The target was an archaeal phosphoribosylaminoimidazole-succinocarboxamide synthase.

Target sequence: MEKISEGKTKEVFSLDNEHVLLRFKDSVTAGDGAKADIIDGKGILNAQTSALLFRLLERDGIETHYVGMKDERTMIVKRLAMIPVEVVLRNYATGSIVKRLPIKEGEAFNPPIVEFFLKDDARHDPLLNYHHMRHLKLMNEEEARLVEEVMVRVNQTLSKVISKMGLILYDFKLEFGRVNGRLVVGDEISLDSMRVRDPTGRILDKDLYRKGYPLDQVKASYVEFLDRLRSVA

Starting minibinder sequence: SAEERRARRQQDDLTRIYRATQAIVKSDDPDKEARLRALYRQLRALLARDLNPMIRVRADVLKTSLRFHIEKARRDDARRAATGRS

Predicted complex (target, then binder):
């Protein structure tokens, strides 16, 4: 299998003309890669979580790149021309938005807020509006509106399953790519890309790592999430 | 403030119900369904109060989870009754 790229947390291999393999690594990073560690088994946890969540999205009629699993840490996905934009939907305020705007931690957004960010580590993933995305040839306005609609639909599916798990979805990030003129959900859906809390306010997601919690506690939280997801899925 | 103290007491009540729920779910208690239904009644009493908005969100999520686990416990008991003699 030919490796075609490698990121901070995944390796990409060519499988055939229409498919690639995403091999999930055990690395965890924060601060655009300034902080990095290894959590044994994290790649498996994120691959398994992503697979289950992608299947739930497909069941609800949302197209994703997911095809199947080659092994416990390696997903088979459709080959997409990835758009270097992170799309974030927020149900409750936390993270960068509370530093950027006069919004209180935990404040509910109704309707949810959708934001676009350029994937550019050197520029610290700056916020994009529709005009920026058009000028940079990332998405036109019609495509951006379709992405916002998909984010809302994904939010409905994820919020439903996460509430069955007794957990609260604060926000999540998706990435999109193109194939045959269609926009398709790509990358992953895991605790690296979602913010999730329990009814006591306890953090389960990668914010534990960002805040300096012990790595075994971060791993235990990812295991707990996957166990709960399996029990309700 | 008085509002903050009220919210803290409401959160403490919710946390107690949540932790009791998690402990029962993880157990092999033969009375699991009955114990979960008792916690569900306590949660309903909490939800009938004028709750702080975030505490209402947390309580509604726990309500969804409790309903799921009560039904699972009921189905598990029925399965054991059908096969427990074997």
């Amino acid at each position: 299998m030919e490796k075609i790229s490698e990121g901070k947390t995944k390796e990409v291999f060519s499988l055939d003309n229409e498919h690639v393999l995403l091999r999930f690594k055990d690395s965890v990073t924060a601060g655009d890669g300034a902080k990095a560690d290894i959590i044994d088994g994290k790649g498996i946890l994120n691959a398994q979580t992503s697979a289950l969540l992608f299947r739930l999205l497909e069941r609800d009629g949302i197209e994703t790149h997911y095809v199947g699993m080659k092994d416990e840490r390696t997903m088979i996905v459709k080959r997409l021309a990835m758009i270097p934009v992170e799309v974030v939907l927020r149900n409750y305020a936390t993270g960068s938005i509370v530093k950027r705007l006069p919004i209180k931690e935990g404040e509910a957004f109704n309707p949810p807020i959708v934001e676009f960010f350029l994937k550019d580590d050197a520029r610290h993933d700056p916020l994009l509006n529709y005009h920026h995305m058009r000028h940079l040839k990332l998405m036109n306005e019609e495509e951006a509106r379709l992405v916002e609609e998909v984010m809302v639909r994904v939010n409905q599916t994820l919020s439903k399953v996460i509430s069955k798990m007794g957990l609260i979805l604060y926000d999540f990030k998706l990435e999109f790519g193109r194939v045959n003129g269609r926009l398709v959900v790509g990358d992953e859906i895991s605790l690296d890309s979602m913010r999730v809390r329990d009814p006591t306010g306890r953090i389960l997601d990668k914010d534990l790592y960002r805040k300096g919690y012990p790595l075994d506690q971060v791993k235990a939280s990812y295991v707990e999430f996957l166990d709960r997801l399996r029990s309700v899925a | 403030s008085a509002e903050e103290r009220r919210a803290r007491r409401q959160q403490d009540d919710l946390t107690r119900i949540y932790r009791a729920t998690q402990a029962i779910v993880k157990s092999d208690d033969p009375d699991k369904e009955a114990r979960l239904r008792a916690l569900y009644r306590q949660l309903r009493a909490l939800l009938a109060r004028d709750l702080n908005p975030m505490i209402r969100v947390r309580a509604d999520v726990l309500k969804t989870s409790l309903r799921f686990h009560i039904e699972k416990a009921r189905r598990d008991d029925a399965r054991r009754a059908a096969t427990g003699r074997s």

All structures and differences in binding were computed by a model that evaluated predicted interfaces, and none was measured.

## Design 1: V61→I

The predicted effect of V61→I was to leave target engagement comparable to that of the template, meaning the best design so far (here the starting sequence). From binder helix 3, both valine and isoleucine lay against target S163, G166, L167 and I168. The extra methyl group apparently fitted without adding anything useful, and V61 was kept.

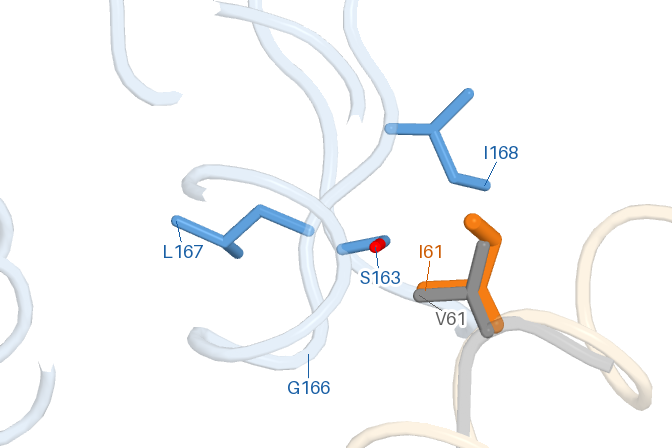
V61→I beside target S163, G166, L167 and I168, with the old side chain gray, the new one orange and target residues blue. Throughout, dashed lines are the polar contacts of just the one model drawn; the text goes by what most predictions agree on, which may be fewer bonds.

## Design 2: V57→R

With V57→R in place, the binder was predicted to outbind the template. On helix 3, valine had rested only on target Y92, whereas arginine also reached I168 and hydrogen-bonded to the G106 backbone. Its long stem and charged tip plausibly suited this partly nonpolar, partly polar patch. Elsewhere, binder S65 gained a hydrogen bond to the target K164 backbone, while binder M54 and V61 lost their packing against target Y92 and S163, respectively. This design became the template.

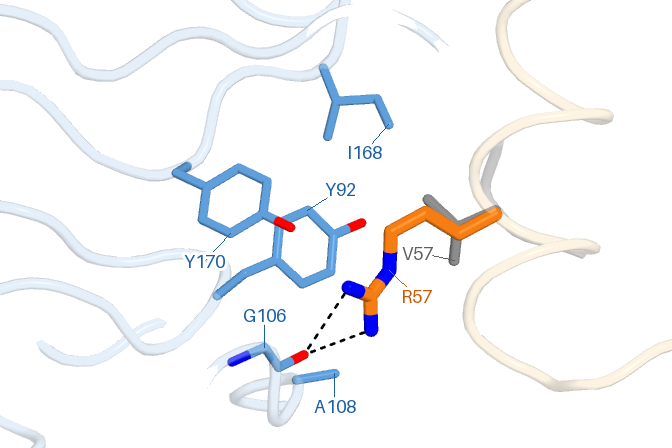
V57→R with target Y92, G106 and I168.

## Design 3: T64→S

T64→S made modelled binding about the same. Threonine on helix 3 had touched target S163 and K164. Serine kept only S163, which binder V61 also regained. The threonine methyl group thus seemed dispensable, but removing it brought no advantage, and T64 stayed.

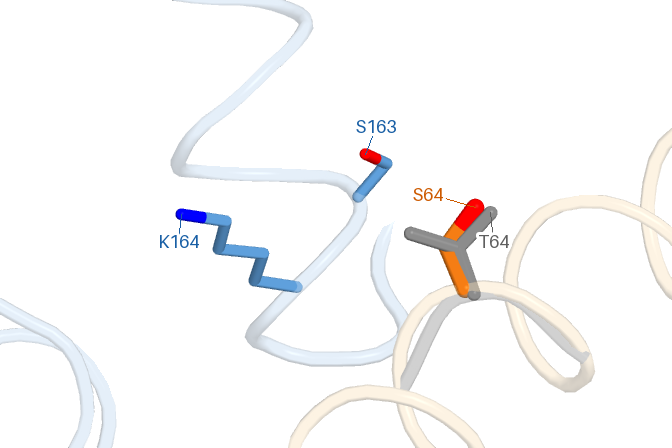
T64→S with target S163 and K164.

## Design 4: L14→W/T64→D/H69→A

L14→W/T64→D/H69→A gave a design expected to bind far worse. In the template, L14 on helix 1 had grazed target P199, while on helix 3 T64 had met target S163 and K164, and H69 had brushed K164. The variant could not be placed reliably, so its contacts were unknown. Tryptophan's bulk or aspartate's charge may have interfered, but no single change could be blamed, and none was kept.

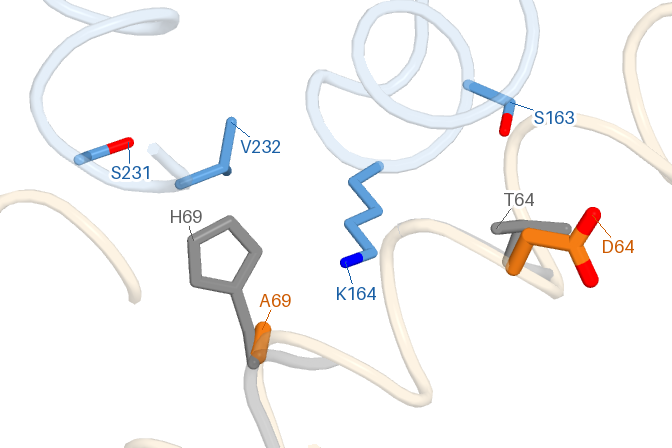
T64→D/H69→A, laid onto the template's pose, with target S163, K164, S231 and V232.

## Design 5: Y18→N/M54→T/F68→D

When Y18→N/M54→T/F68→D was examined, computed binding was greatly diminished. Y18 on binder helix 1 had covered target D198, P199 and T200 and hydrogen-bonded to D198 and R228. On helix 3, M54 had contacted target G106, and F68 target K164 and V232. No dependable pose emerged for the variant. Replacing large side chains with short polar ones probably removed much of the packing surface, although the individual effects could not be separated. The template stood.

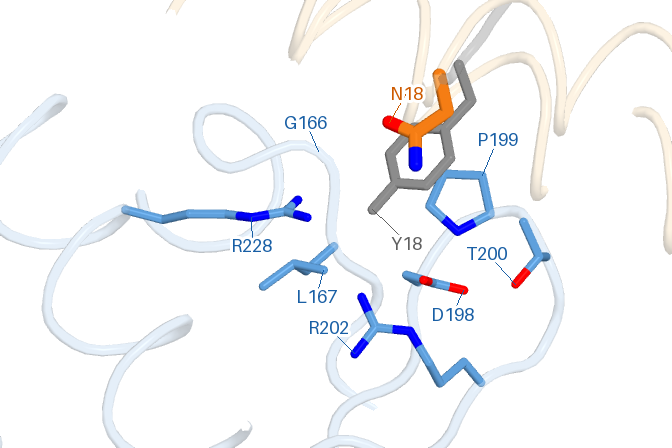
Y18→N, superimposed on the template's pose, with target D198, P199, T200 and R228.

## Design 6: S65→Y

The effect of S65→Y was to improve predicted engagement over the template. This helix 3 position gave up its hydrogen bond to the target K164 backbone and instead lay against M165 and G166. Glycine leaves the neighbouring backbone exposed, and a flat ring covering that surface may have been worth more than serine's polar contact. Y65 was carried forward alongside R57.

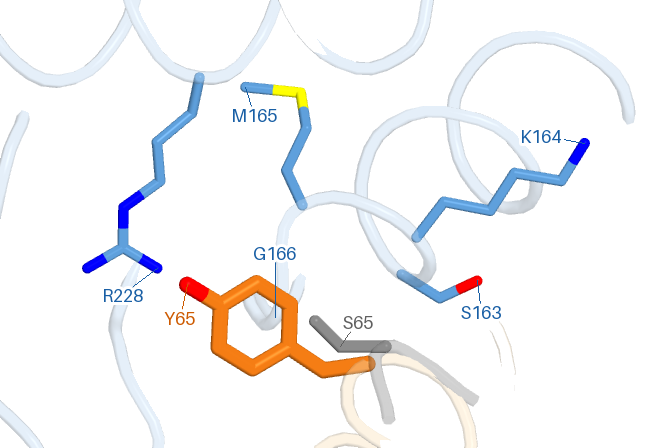
S65→Y with target K164, M165 and G166.

## Design 7: R57→K

Carrying R57→K, the binder appeared in the model to match the template. Lysine preserved the packing with target Y92 and I168 but lost the hydrogen bond to G106, while binder M54 regained target Y92. That bond therefore seemed less important than a long, flexible, positively charged side chain. R57 was retained.

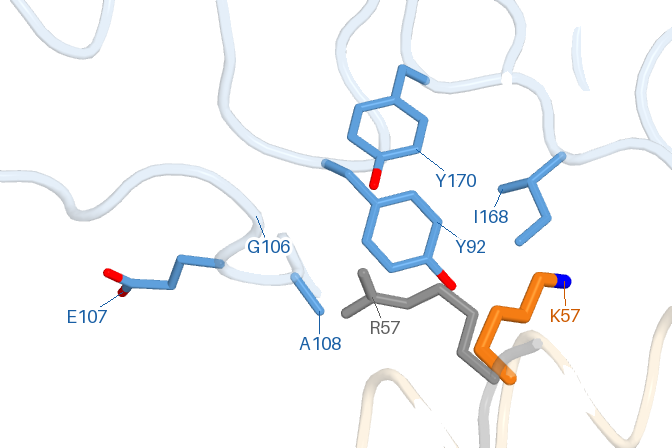
R57→K with target Y92, G106 and I168.

## Design 8: L14→F

L14→F made predicted binding much weaker. Phenylalanine pressed against target P199, which leucine had only skimmed, but its helix 1 neighbours suffered. Binder Q11 lost its hydrogen bond to the target P199 backbone, T15 its packing with target T200, and Y18 its hydrogen bond to target R228. The larger ring probably wedged the helix away from this loop, and the change was discarded.

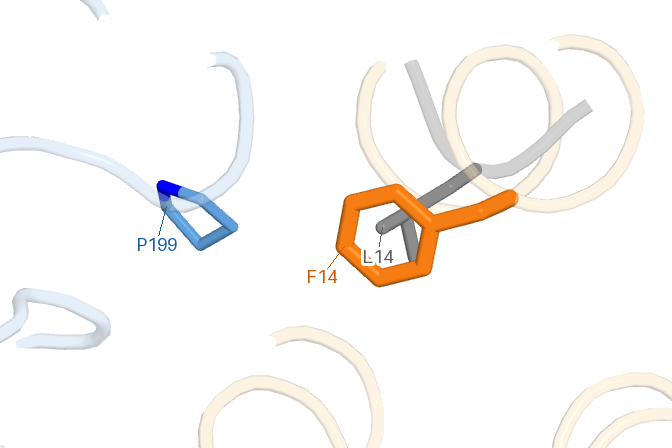
L14→F with target P199.

## Design 9: R57→Y

R57→Y was predicted to make the design bind far worse. Tyrosine still met target Y92 and I168 but lacked the hydrogen bond to G106. Lysine had shown the same pattern without penalty, so these contacts did not explain the decline. Loss of positive charge or the rigidity of the ring were possible causes. R57 remained.

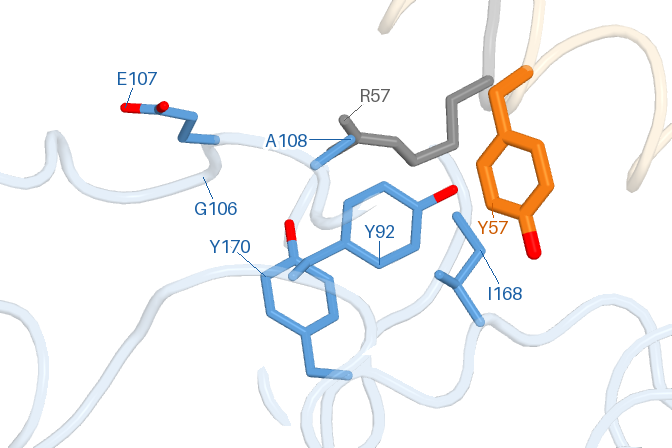
R57→Y with target Y92, G106, E107 and I168.

## Design 10: V61→L/T64→S/F68→P

In the design with V61→L/T64→S/F68→P, modelled binding was sharply diminished. The template's V61 had sat on target G166, L167 and I168, its T64 on S163 and K164, and its F68 on V232, but the variant had no trustworthy placement. Because T64→S alone had been tolerated, suspicion fell on proline, which disrupts helical hydrogen bonding, or on leucine's different branching. All three changes were dropped.

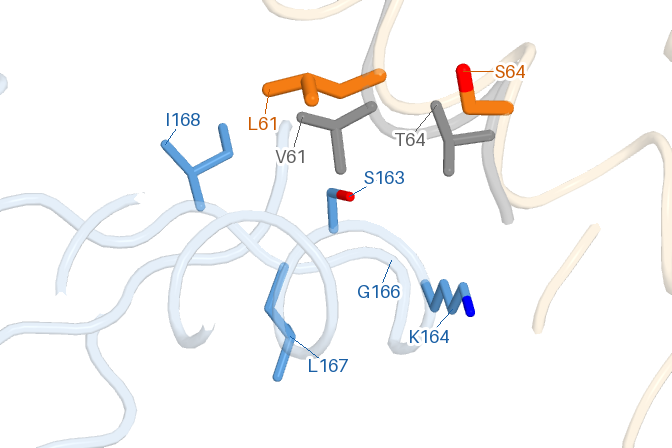
V61→L/T64→S with target S163, K164, G166, L167 and I168.

## Design 11: R58→A

R58→A left computed engagement comparable to the template's. Alanine on helix 3 still touched target P199, suggesting that the part of the side chain nearest the backbone sufficed and that arginine's charge contributed little. The template was unchanged.

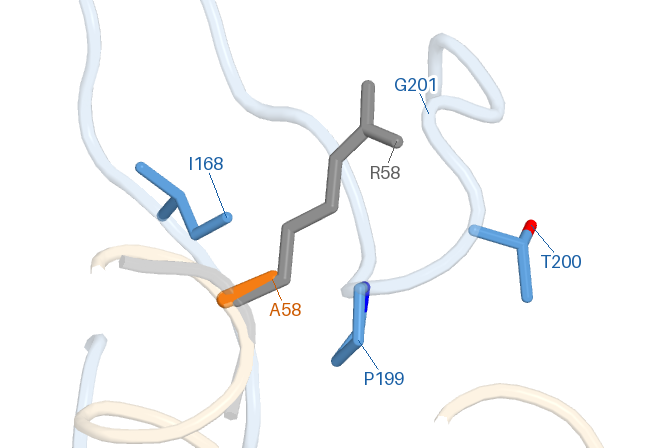
R58→A with target I168 and P199.

## Design 12: R58→Q

With R58→Q in place, the binder was expected to underperform the template. Glutamine kept target P199 and added I168, but binder R57 lost its own contact with I168, and binder Q11 no longer hydrogen-bonded to the P199 backbone. Since alanine had been tolerated, disturbance of these other contacts was a likelier cause than loss of charge. The change was not kept.

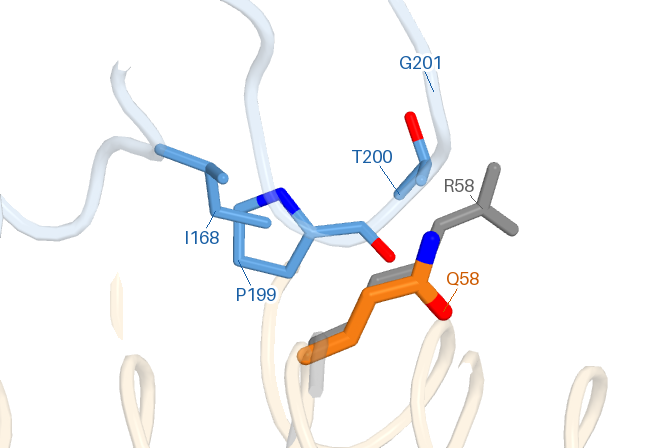
R58→Q with target I168, P199 and T200.

## Design 13: M54→E/R57→V/Y65→S

M54→E/R57→V/Y65→S made predicted binding weaker. Binder residue 54 left target G106 and only just reached Y170. Binder V57 held target Y92 but lost I168 and the G106 hydrogen bond, and binder S65 traded packing with target M165 and G166 for the K164 backbone bond. Binder V61 regained target S163. Reversing two favorable changes could account for the decline, leaving the role of glutamate unresolved. The template was retained.

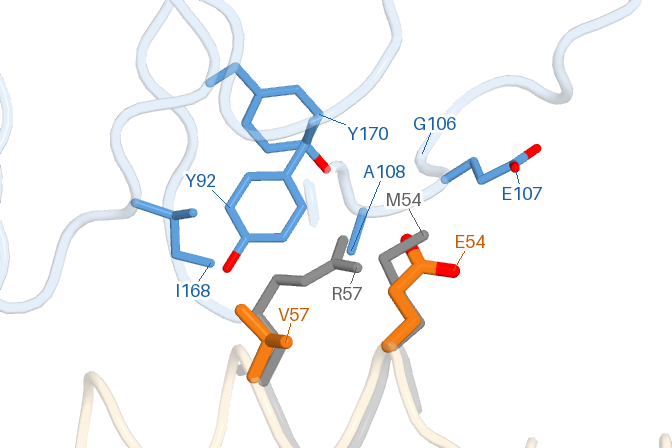
M54→E/R57→V with target Y92, G106, I168 and Y170.

## Design 14: R57→V/R58→K/Y65→S

R57→V/R58→K/Y65→S yielded a design computed to bind far worse. Binder V57 again touched only target Y92, and S65 again bonded to the target K164 backbone in place of the ring's packing. Binder K58 added target I168 to its P199 contact, and binder M54 shifted from target G106 to Y170. The decline exceeded that of the previous design, which shared both reversions, hinting that lysine was unfavorable at position 58, although it was never tested alone. Nothing was carried forward.

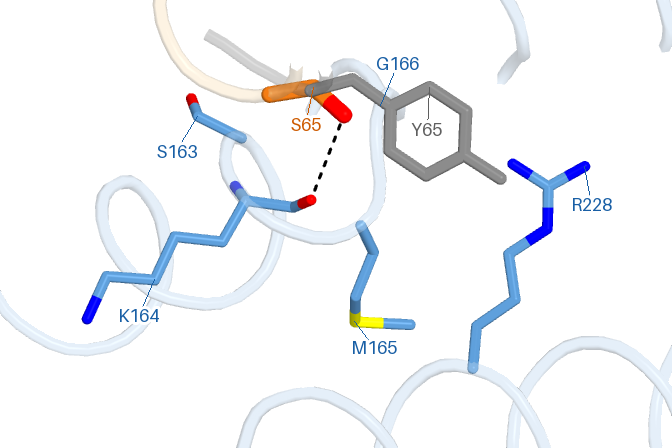
Y65→S with target K164, M165 and G166.

## Design 15: Y18→L

When Y18→L was examined, predicted binding fell steeply. Tyrosine had spanned target D198, P199 and T200 and hydrogen-bonded to R228, whereas leucine touched only P199. A hydrophobic side chain alone was evidently insufficient, probably because this site used both the broad ring and its hydroxyl group. Y18 was kept.

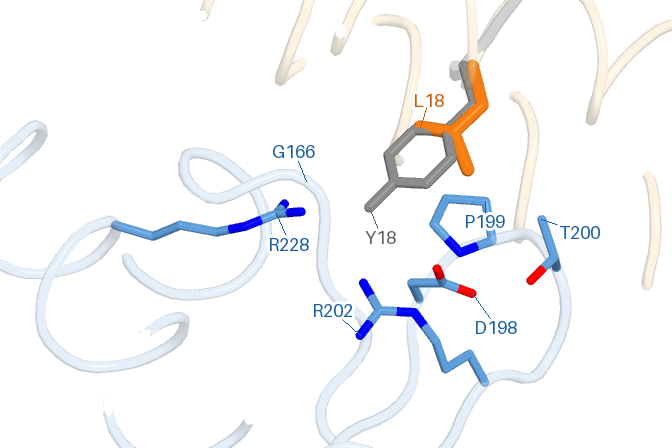
Y18→L with target D198, P199, T200 and R228.

## Design 16: A7→D/V25→I/F68→V

The combined effect of A7→D/V25→I/F68→V was to improve modelled engagement. Binder positions 7 and 25, on helix 1, made no persistent target contact before or after. Residue 68 moved its packing from target V232 to K164, and binder V61 regained target S163. The smaller valine may have let helix 3 settle more closely, but indirect effects of the other changes could not be excluded. All three were kept.

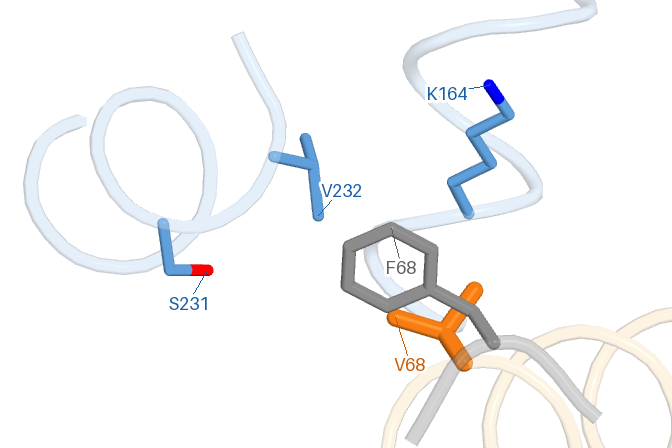
F68→V with target K164, S231 and V232.

## Final design and target preferences

Design 16 ranked best overall. It carried A7→D/V25→I/V57→R/S65→Y/F68→V and was predicted to bind far better than the starting sequence. Its confidently modelled interface also included a hydrogen bond from binder K72 to the target S231 backbone.

Final sequence: SAEERRDRRQQDDLTRIYRATQAIIKSDDPDKEARLRALYRQLRALLARDLNPMIRRRADVLKTYLRVHIEKARRDDARRAATGRS

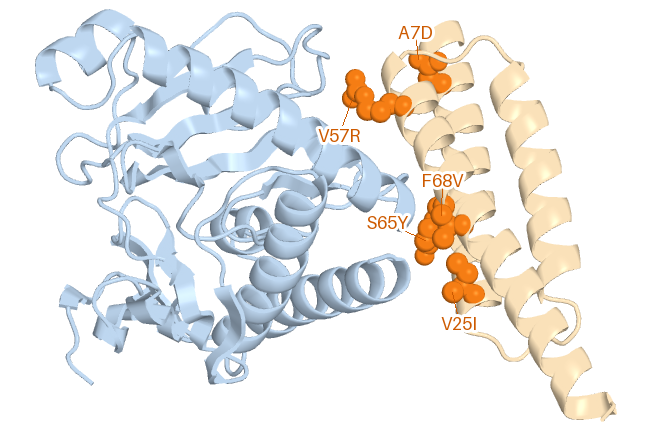
The final complex, with the target pale blue, the binder pale orange and side chains differing from the start as orange spheres.

On binder helix 1, the predictions favored tyrosine at position 18, covering the target's D198–T200 loop and hydrogen-bonding to D198 and R228, with binder Q11 and T15 holding the same loop. On helix 3, they favored arginine or lysine at 57 against target Y92 and I168, valine or isoleucine at 61 over target G166–I168, and tyrosine at 65 on target M165 and G166. Arginine or alanine served at 58, and threonine or serine at 64, while valine at 68 was supported only in combination.

The predictions argued against an aromatic residue at binder position 14, leucine at 18, tyrosine or valine at 57, and glutamine at 58. Lysine at 58, aspartate at 64, and aspartate or proline at 68 were suspect, though seen only alongside other changes. As L14→F and R58→Q suggested, a new contact was best avoided when it came at the expense of helix 1's hold on the target's P199 loop.